Student: The target is an ATP-binding protein from Bacteroidota, possibly just one domain of it.

Its sequence is: MPNKMSLQFGASTENLPIIRHFVQTHLRPIVADSLKVNQITVAIEELCANSILHANKEDPEKELRLELRLQGHTLHIYLYDPAPPYDLHAYPQEPRLLRADTNRPGGFGIYLIRRLIDRIDIRRRKGGSSVYHLVKELAP

The starting minibinder, 64 residues long, is: MPVKAKIVLDSEAKIAQIFLRLGKSRLVIEYEFPPDTSDDEILAYAREVANRIAGVLEEQERRK

This is the structural model for those sequences.
């Protein structure tokens, strides 16, 4: 079993199914609860979707890197994003505002990240890029 | 159009890189393994992943 695994990909939504497959495949051996695998996978997919759509505007020349690392029972998830950080904590707290005629992607995903992940650390790097560091404690 | 795949192993560092290309789409997957992992184990793991992801990419292309 690898200690660390990463996926580098362009900022295109066509990569979201690949990201989902990558995350699911690597979480299944280490997370016994399949519901929890799905929840973590959705959280990561929504984080990536926000970076692709909002921070990088679907520019496939912008390269993102998703990294998973297991240390004991602690799952560390890093997203390296060439764009400046999106402030997940400033996202609106109005979870039920839906419009029938609008395409409202991403809003629920950020809310789900906050509910499913134990700790979120967002750091701006020199040069303007960002690193999103998500921490999930797994059951022993 | 078949997925082109290349696997590069750094045996000393125990790092495998998988480069996948389908048309203009490019993916890089990287794994780091424990120091006692054999080269054969690493390459087998990397080949299996490459085949799986290539299959997903090819299926995705077929459904366009």

Where does it sit?

Tutor: Its third strand pairs with the target strand running from N3 to F9, while its helix lies against the target helix bearing E14, I18 and H21. All structures and outcomes here are computed, and none has been measured. Each round is compared with the incumbent, the best design so far.

Student: Binder L27 rests against target L7 and F9. Could L27→E boost predicted binding?

Tutor: No, it likely reduces binding sharply. The glutamate only grazes target L7, Q8, F9 and N15. Putting a charge beside hydrophobic side chains probably costs hydration as well as packing. Leucine stays.

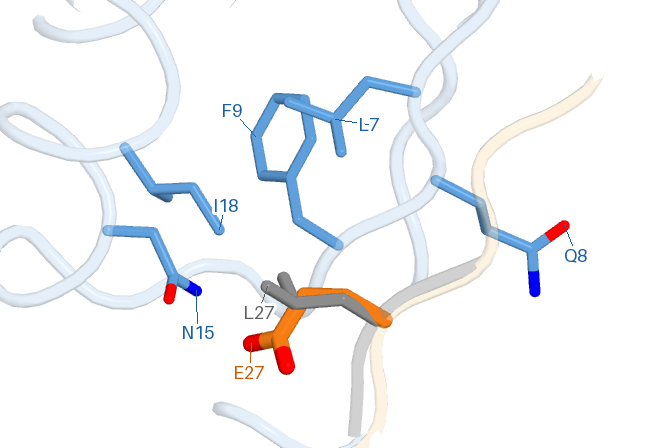
L27→E near target L7, F9 and I18, with the old side chain gray, the new one orange and target residues blue. Here and below, any dashes link polar atoms that lie close in one sampled model; the text goes by what most predictions agree on, which may be fewer bonds.

Student: Binder E32 pairs with the backbone of target N3 and K4 and forms a salt bridge to K4. Binder P34 touches target N3, and binder K64 bridges to target E14. How does E32→D/P34→N/K64→G change predicted affinity?

Tutor: It probably lowers it, so the set is dropped. D32 keeps the pairing and bridge, and N34 hydrogen-bonds to target N3, but G64 loses E14. That lost charge pair is a plausible cause, though it isn't isolated.

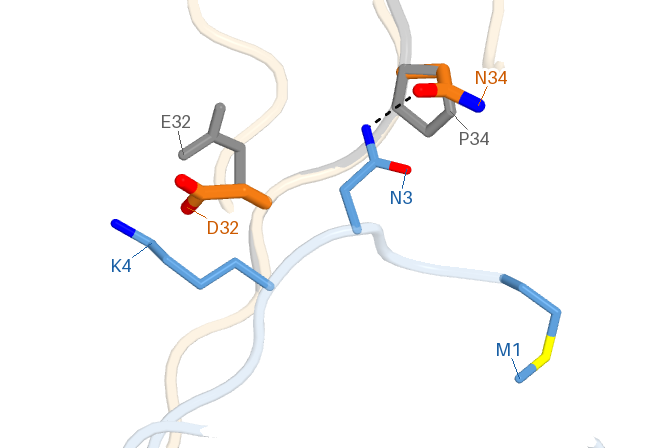
E32→D/P34→N beside target M1, N3 and K4.

Student: Binder E30 pairs with target S6, backbone to backbone. Do you estimate that E30→R strengthens, weakens or preserves binding?

Tutor: Preserves it, by this estimate, and the incumbent stands. Arginine brings a like charge near target K4, but the pairing survives, which presumably matters more.

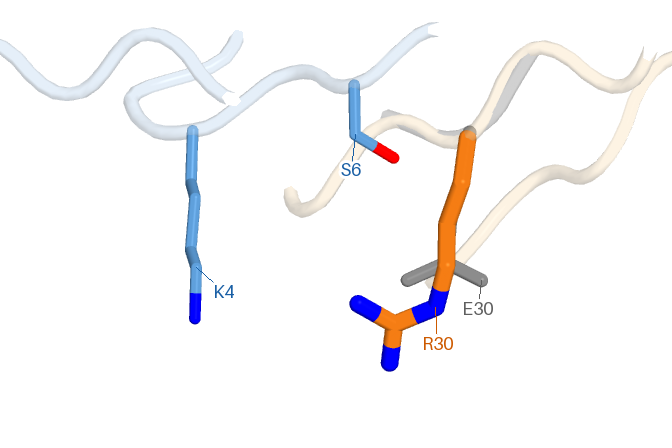
E30→R with target K4 and S6.

Student: How does E32→V, at the binder's link to target N3 and K4, compare with the incumbent?

Tutor: It matches closely in the prediction and isn't adopted. Valine keeps the backbone hydrogen bonds and leans on target K4, so the salt bridge appears dispensable.

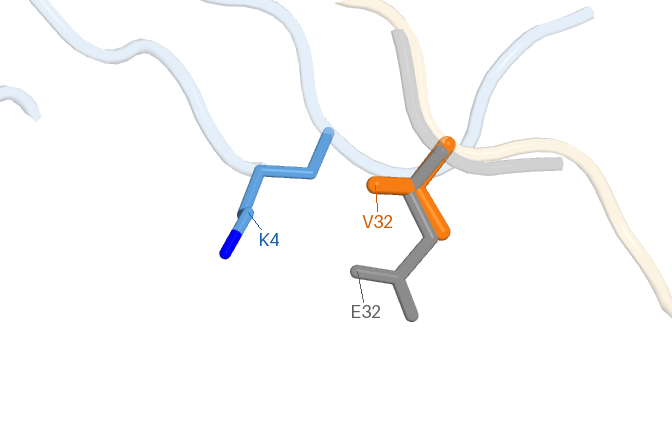
E32→V next to target K4.

Student: Binder R26 just brushes target Q8, F9 and G10. Does R26→K retain less predicted affinity?

Tutor: No, about the same, and arginine stays. Lysine keeps the charge and only skims target Q8 and F9, so little seems at stake.

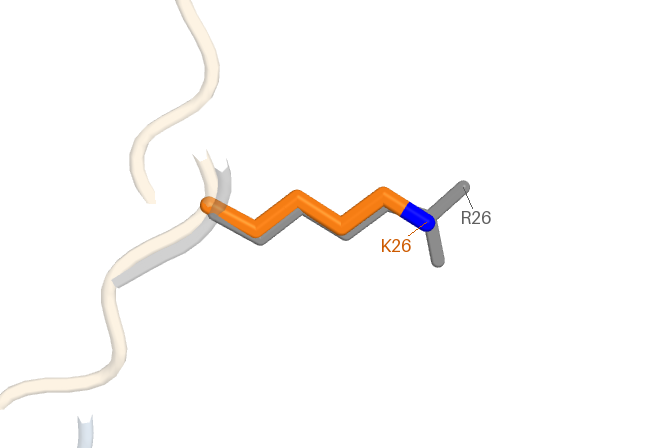
R26→K, with no target residue close enough to draw.

Student: Binder L22, S25 and E41 have no lasting target contacts. Will L22→A/S25→I/E41→D let the binder engage more strongly?

Tutor: No, about as strongly in the model, so none is kept. A22 and D41 remain out of contact, while I25 grazes target E14 and N15, polar residues to which it can offer no side-chain hydrogen bond.

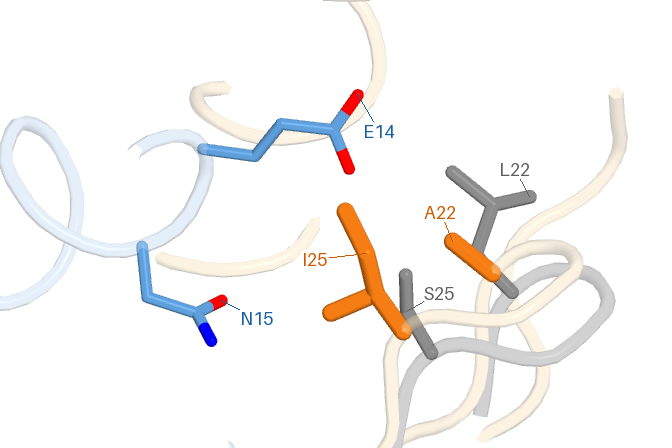
S25→I/L22→A with target E14 and N15.

Student: Binder V28 pairs with the backbone of target Q8, E32 holds target N3 and K4, and P34 touches N3. Could V28→L/E32→M/P34→T boost predicted binding?

Tutor: No, binding likely stays level, and the incumbent remains. L28 and M32 lie against target Q8 and K4 respectively, while T34 hardly reaches N3. The backbone pairing is intact, which may explain the tolerance.

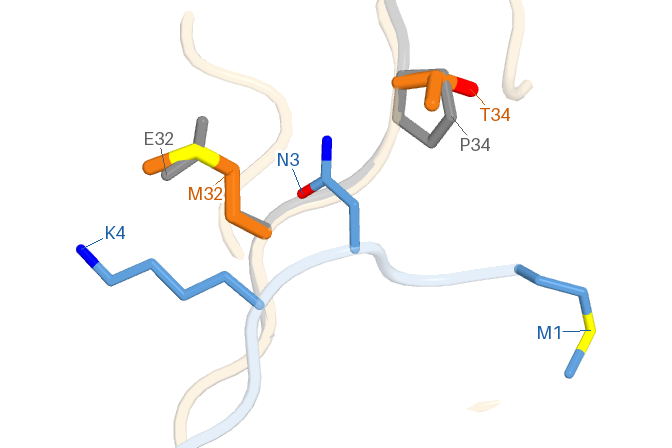
E32→M/P34→T near target M1, N3 and K4.

Student: Binder S25 has no steady partner. How does S25→R change predicted affinity?

Tutor: It probably raises it, and this becomes the incumbent. Arginine lies along target E14, forms a salt bridge with it, and hydrogen-bonds to its backbone and to N15. Its length and hydrogen-bond donors seem to reach a polar patch that serine leaves unused.

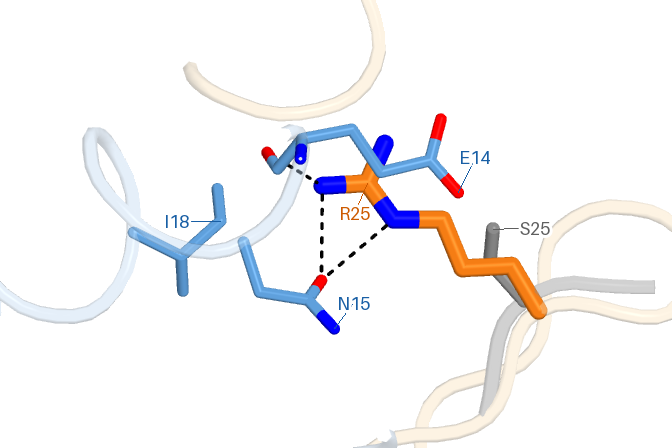
S25→R with target E14, N15 and I18.

Student: Binder Y31 touches target P2, M5 and H26, hydrogen-bonding to the histidine. Binder F33 covers target M1 and P2, and Y45 touches P2. What is your estimate for Y31→D/F33→Y/Y45→F?

Tutor: It strengthens binding, by this estimate, and all three carry forward. D31 gives up target M5 but keeps P2 and the H26 bond, and Y33 still covers M1 and P2. F45 now spans target M1, P2, T25 and H26, while binder L27 and I29 gain target I18 and F22 respectively. A smaller residue at 31 may let the surfaces settle closer, but no single substitution can be credited.

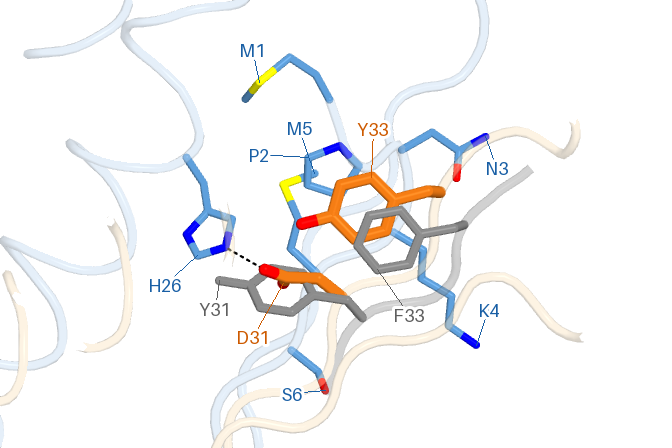
Y31→D/F33→Y among target M1, P2, M5 and H26.

Student: Binder E30 now has an extra hydrogen bond to target S6 besides the pairing. How does E30→D compare with the incumbent?

Tutor: It is predicted to match closely, so glutamate stays. Aspartate loses the extra bond and keeps the pairing, suggesting the extra one adds little.

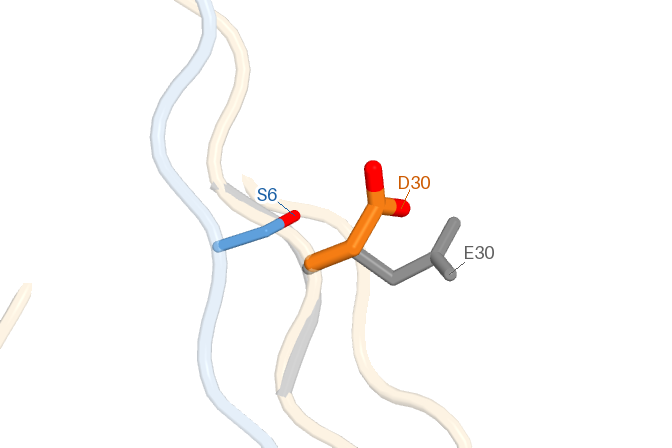
E30→D beside target S6.

Student: Binder L57 sits against target I18. Does L57→I retain less predicted affinity?

Tutor: No, it retains about the same and isn't taken up. Isoleucine meets target I18 too, and either hydrophobic shape apparently serves.

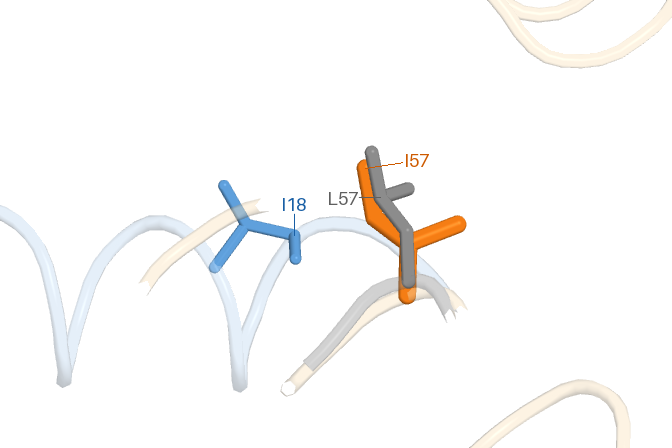
L57→I against target I18.

Student: Binder R21 has no stable contact, R25 holds target E14 and N15, and Y33 covers target M1 and P2. Will R21→S/R25→Q/Y33→F let the binder engage more strongly?

Tutor: No, about as strongly in the model, and the incumbent stands. S21 stays out of contact, and F33 covers the same pair. Q25 loses the salt bridge and backbone bond to target E14, yet still lies against it and hydrogen-bonds to N15. A long, neutral polar residue may therefore suffice.

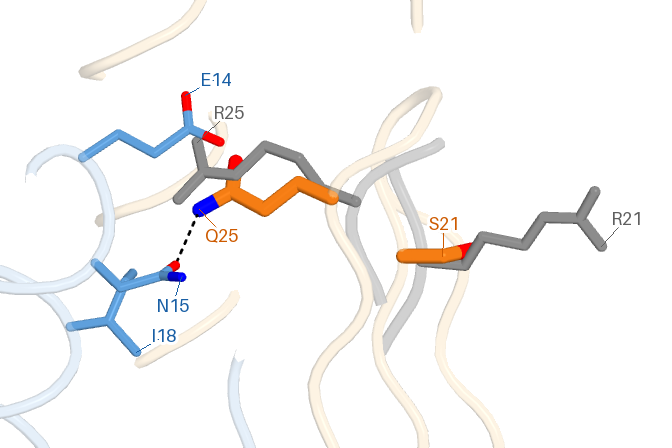
R25→Q/R21→S with target E14, N15 and I18.

Student: Binder D31 touches target P2 and bonds to H26, while R25 and Y33 have the partners just described. Could R25→I/D31→L/Y33→F boost predicted binding?

Tutor: No, it likely reduces binding, so it is discarded. I25 scarcely reaches target E14 and N15, and L31 touches target P2 and M5 but loses H26. Binder I29 and F45 also lose target F22 and T25 respectively. F33 keeps its contacts and was tolerated in the previous round, so I suspect the missing polar bonds at 25, 31 or both.

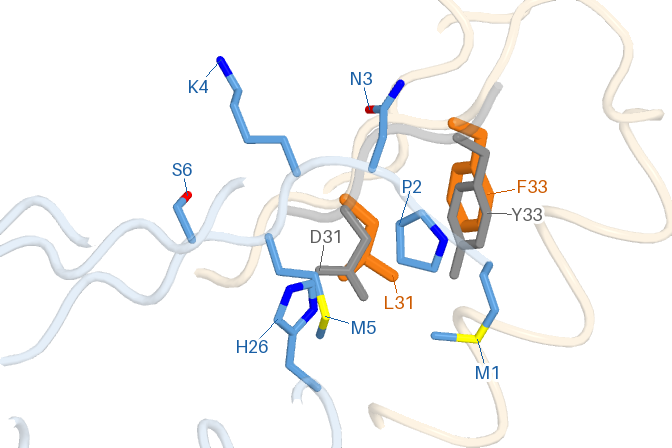
D31→L/Y33→F near target M1, P2, M5 and H26.

Student: How does D31→Q, at the binder's contact with target P2 and H26, change predicted affinity?

Tutor: It probably leaves it unchanged, and aspartate stays. Glutamine still touches target P2 and hydrogen-bonds to H26, so a negative charge seems unnecessary.

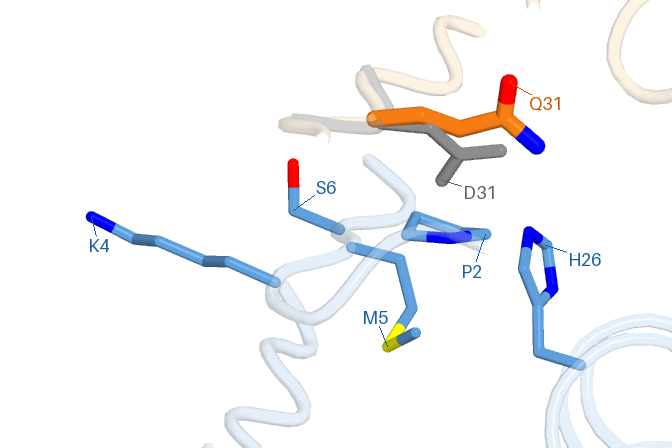
D31→Q with target P2 and H26.

Student: Binder R25 holds target E14 and N15, R26 brushes target Q8, and E30 pairs with target S6. Do you estimate that R25→D/R26→F/E30→S strengthens, weakens or preserves binding?

Tutor: Weakens it, by this estimate, so the incumbent remains. F26 makes no lasting contact and S30 keeps the pairing. D25 loses arginine's bonds and puts a negative charge near target E14, making it the likeliest cause, though it isn't tested alone.

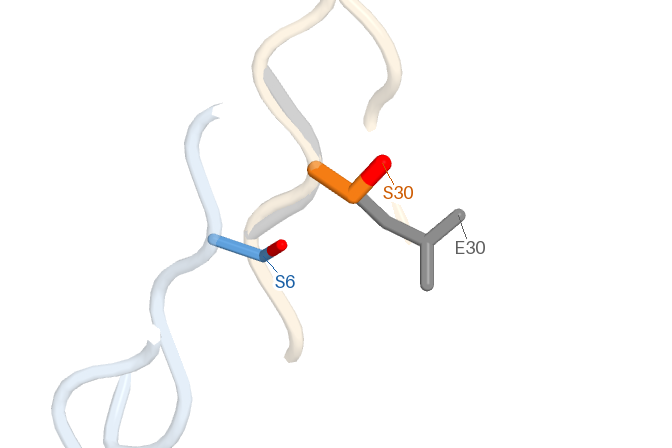
E30→S beside target S6.

Student: Binder L27 rests on target F9 and I18, E32 pairs with target N3 and K4, and Y33 covers target M1 and P2. How does L27→F/E32→P/Y33→L compare with the incumbent?

Tutor: It falls far short in the prediction and is dropped. P32 touches target K4 and M5, but the backbone bonds are gone. Proline has no amide hydrogen to donate, and every other residue tried there keeps the pairing, so it is a strong suspect. However, L33 loses target P2 and hardly reaches M1, and F27, touching target L7, F9, N15 and I18, could be crowded.

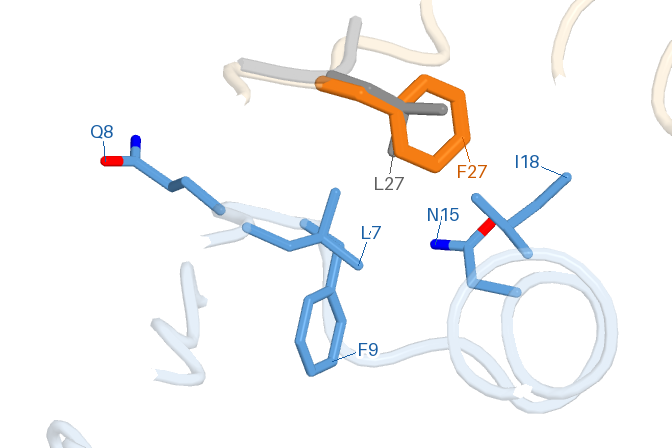
L27→F among target L7, F9, N15 and I18.

Student: Binder R26 only skims target Q8. Does R26→M retain less predicted affinity?

Tutor: No, about the same, and it isn't kept. Methionine skims target Q8 too, so the charge at this peripheral position appears unimportant.

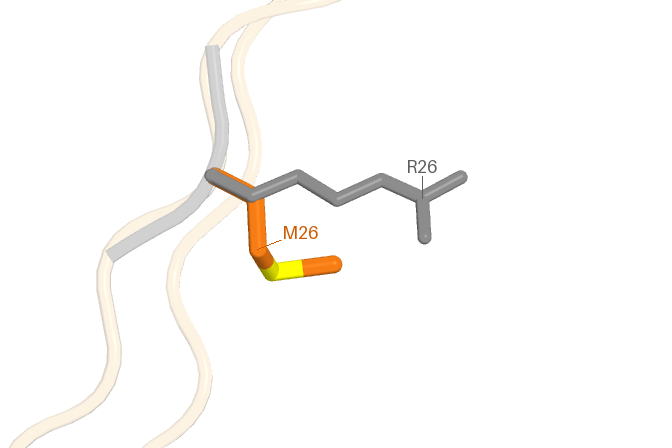
R26→M, with no target residue within drawing range.

Student: Binder L27 meets target F9 and I18, Y33 covers target M1 and P2, and R52 sits near the like-charged target R28. Will L27→N/Y33→Q/R52→K let the binder engage more strongly?

Tutor: No, about as strongly in the model, so the incumbent stays. N27 trades packing for hydrogen bonds to target N15 and the Q8 backbone. Q33 still covers target M1 and P2, adding a bond to the M1 backbone, and K52 touches target T25. Position 27 can apparently take a neutral polar residue that finds partners, unlike the earlier glutamate, though the other substitutions could mask a cost.

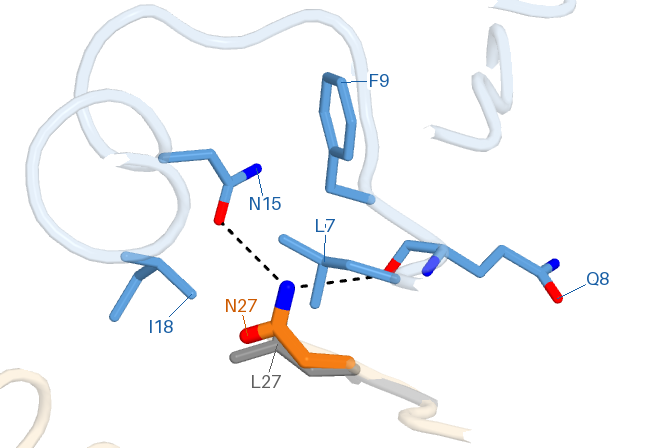
L27→N with target Q8, F9, N15 and I18.

Student: Binder E30 has both the pairing and the extra bond with target S6. Could E30→R boost predicted binding in this incumbent?

Tutor: No, binding likely stays level, and glutamate remains. Arginine loses the extra bond and approaches the positive target K4, while binder E32 regains its bridge to K4. The preserved pairing again seems to be what counts.

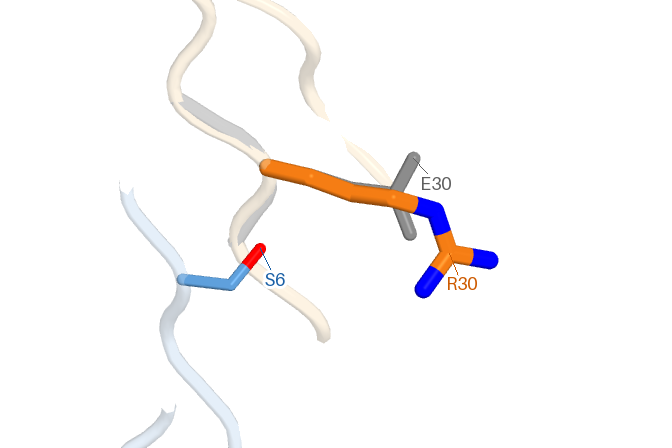
E30→R next to target S6.

Student: Which design comes out best overall?

Tutor: The one carrying S25→R/Y31→D/F33→Y/Y45→F. It is predicted to be far better than the start, with a confidently modelled interface.

Its sequence is: MPVKAKIVLDSEAKIAQIFLRLGKRRLVIEDEYPPDTSDDEILAFAREVANRIAGVLEEQERRK

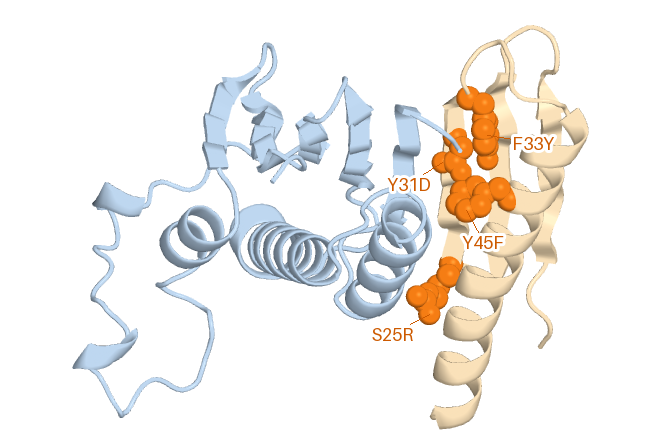
The final complex, with the target pale blue, the binder pale orange and side chains that differ from the start as orange spheres.

Student: What does this target want from a binder?

Tutor: The predictions favor unbroken backbone pairing from binder positions 28, 30 and 32 to target Q8, S6, K4 and N3, with considerable freedom in those side chains. Alongside it, binder L27, I29, I53, V56 and L57 provide hydrophobic cover for target L7, F9, I18 and F22, although of these only 27 and 57 are varied here.

At one end, the models favor a long hydrogen-bond donor at binder 25, arginine or perhaps glutamine, for target E14 and N15, and possibly keeping binder K64. At the other, they favor aspartate or glutamine at 31 for target H26, together with phenylalanine at 45 and an aromatic residue or glutamine at 33 over target M1 and P2.

The clearest thing to avoid is glutamate at binder 27. On evidence from combined substitutions, the predictions also argue against proline at 32, an acid at 25, and making both 25 and 31 hydrophobic.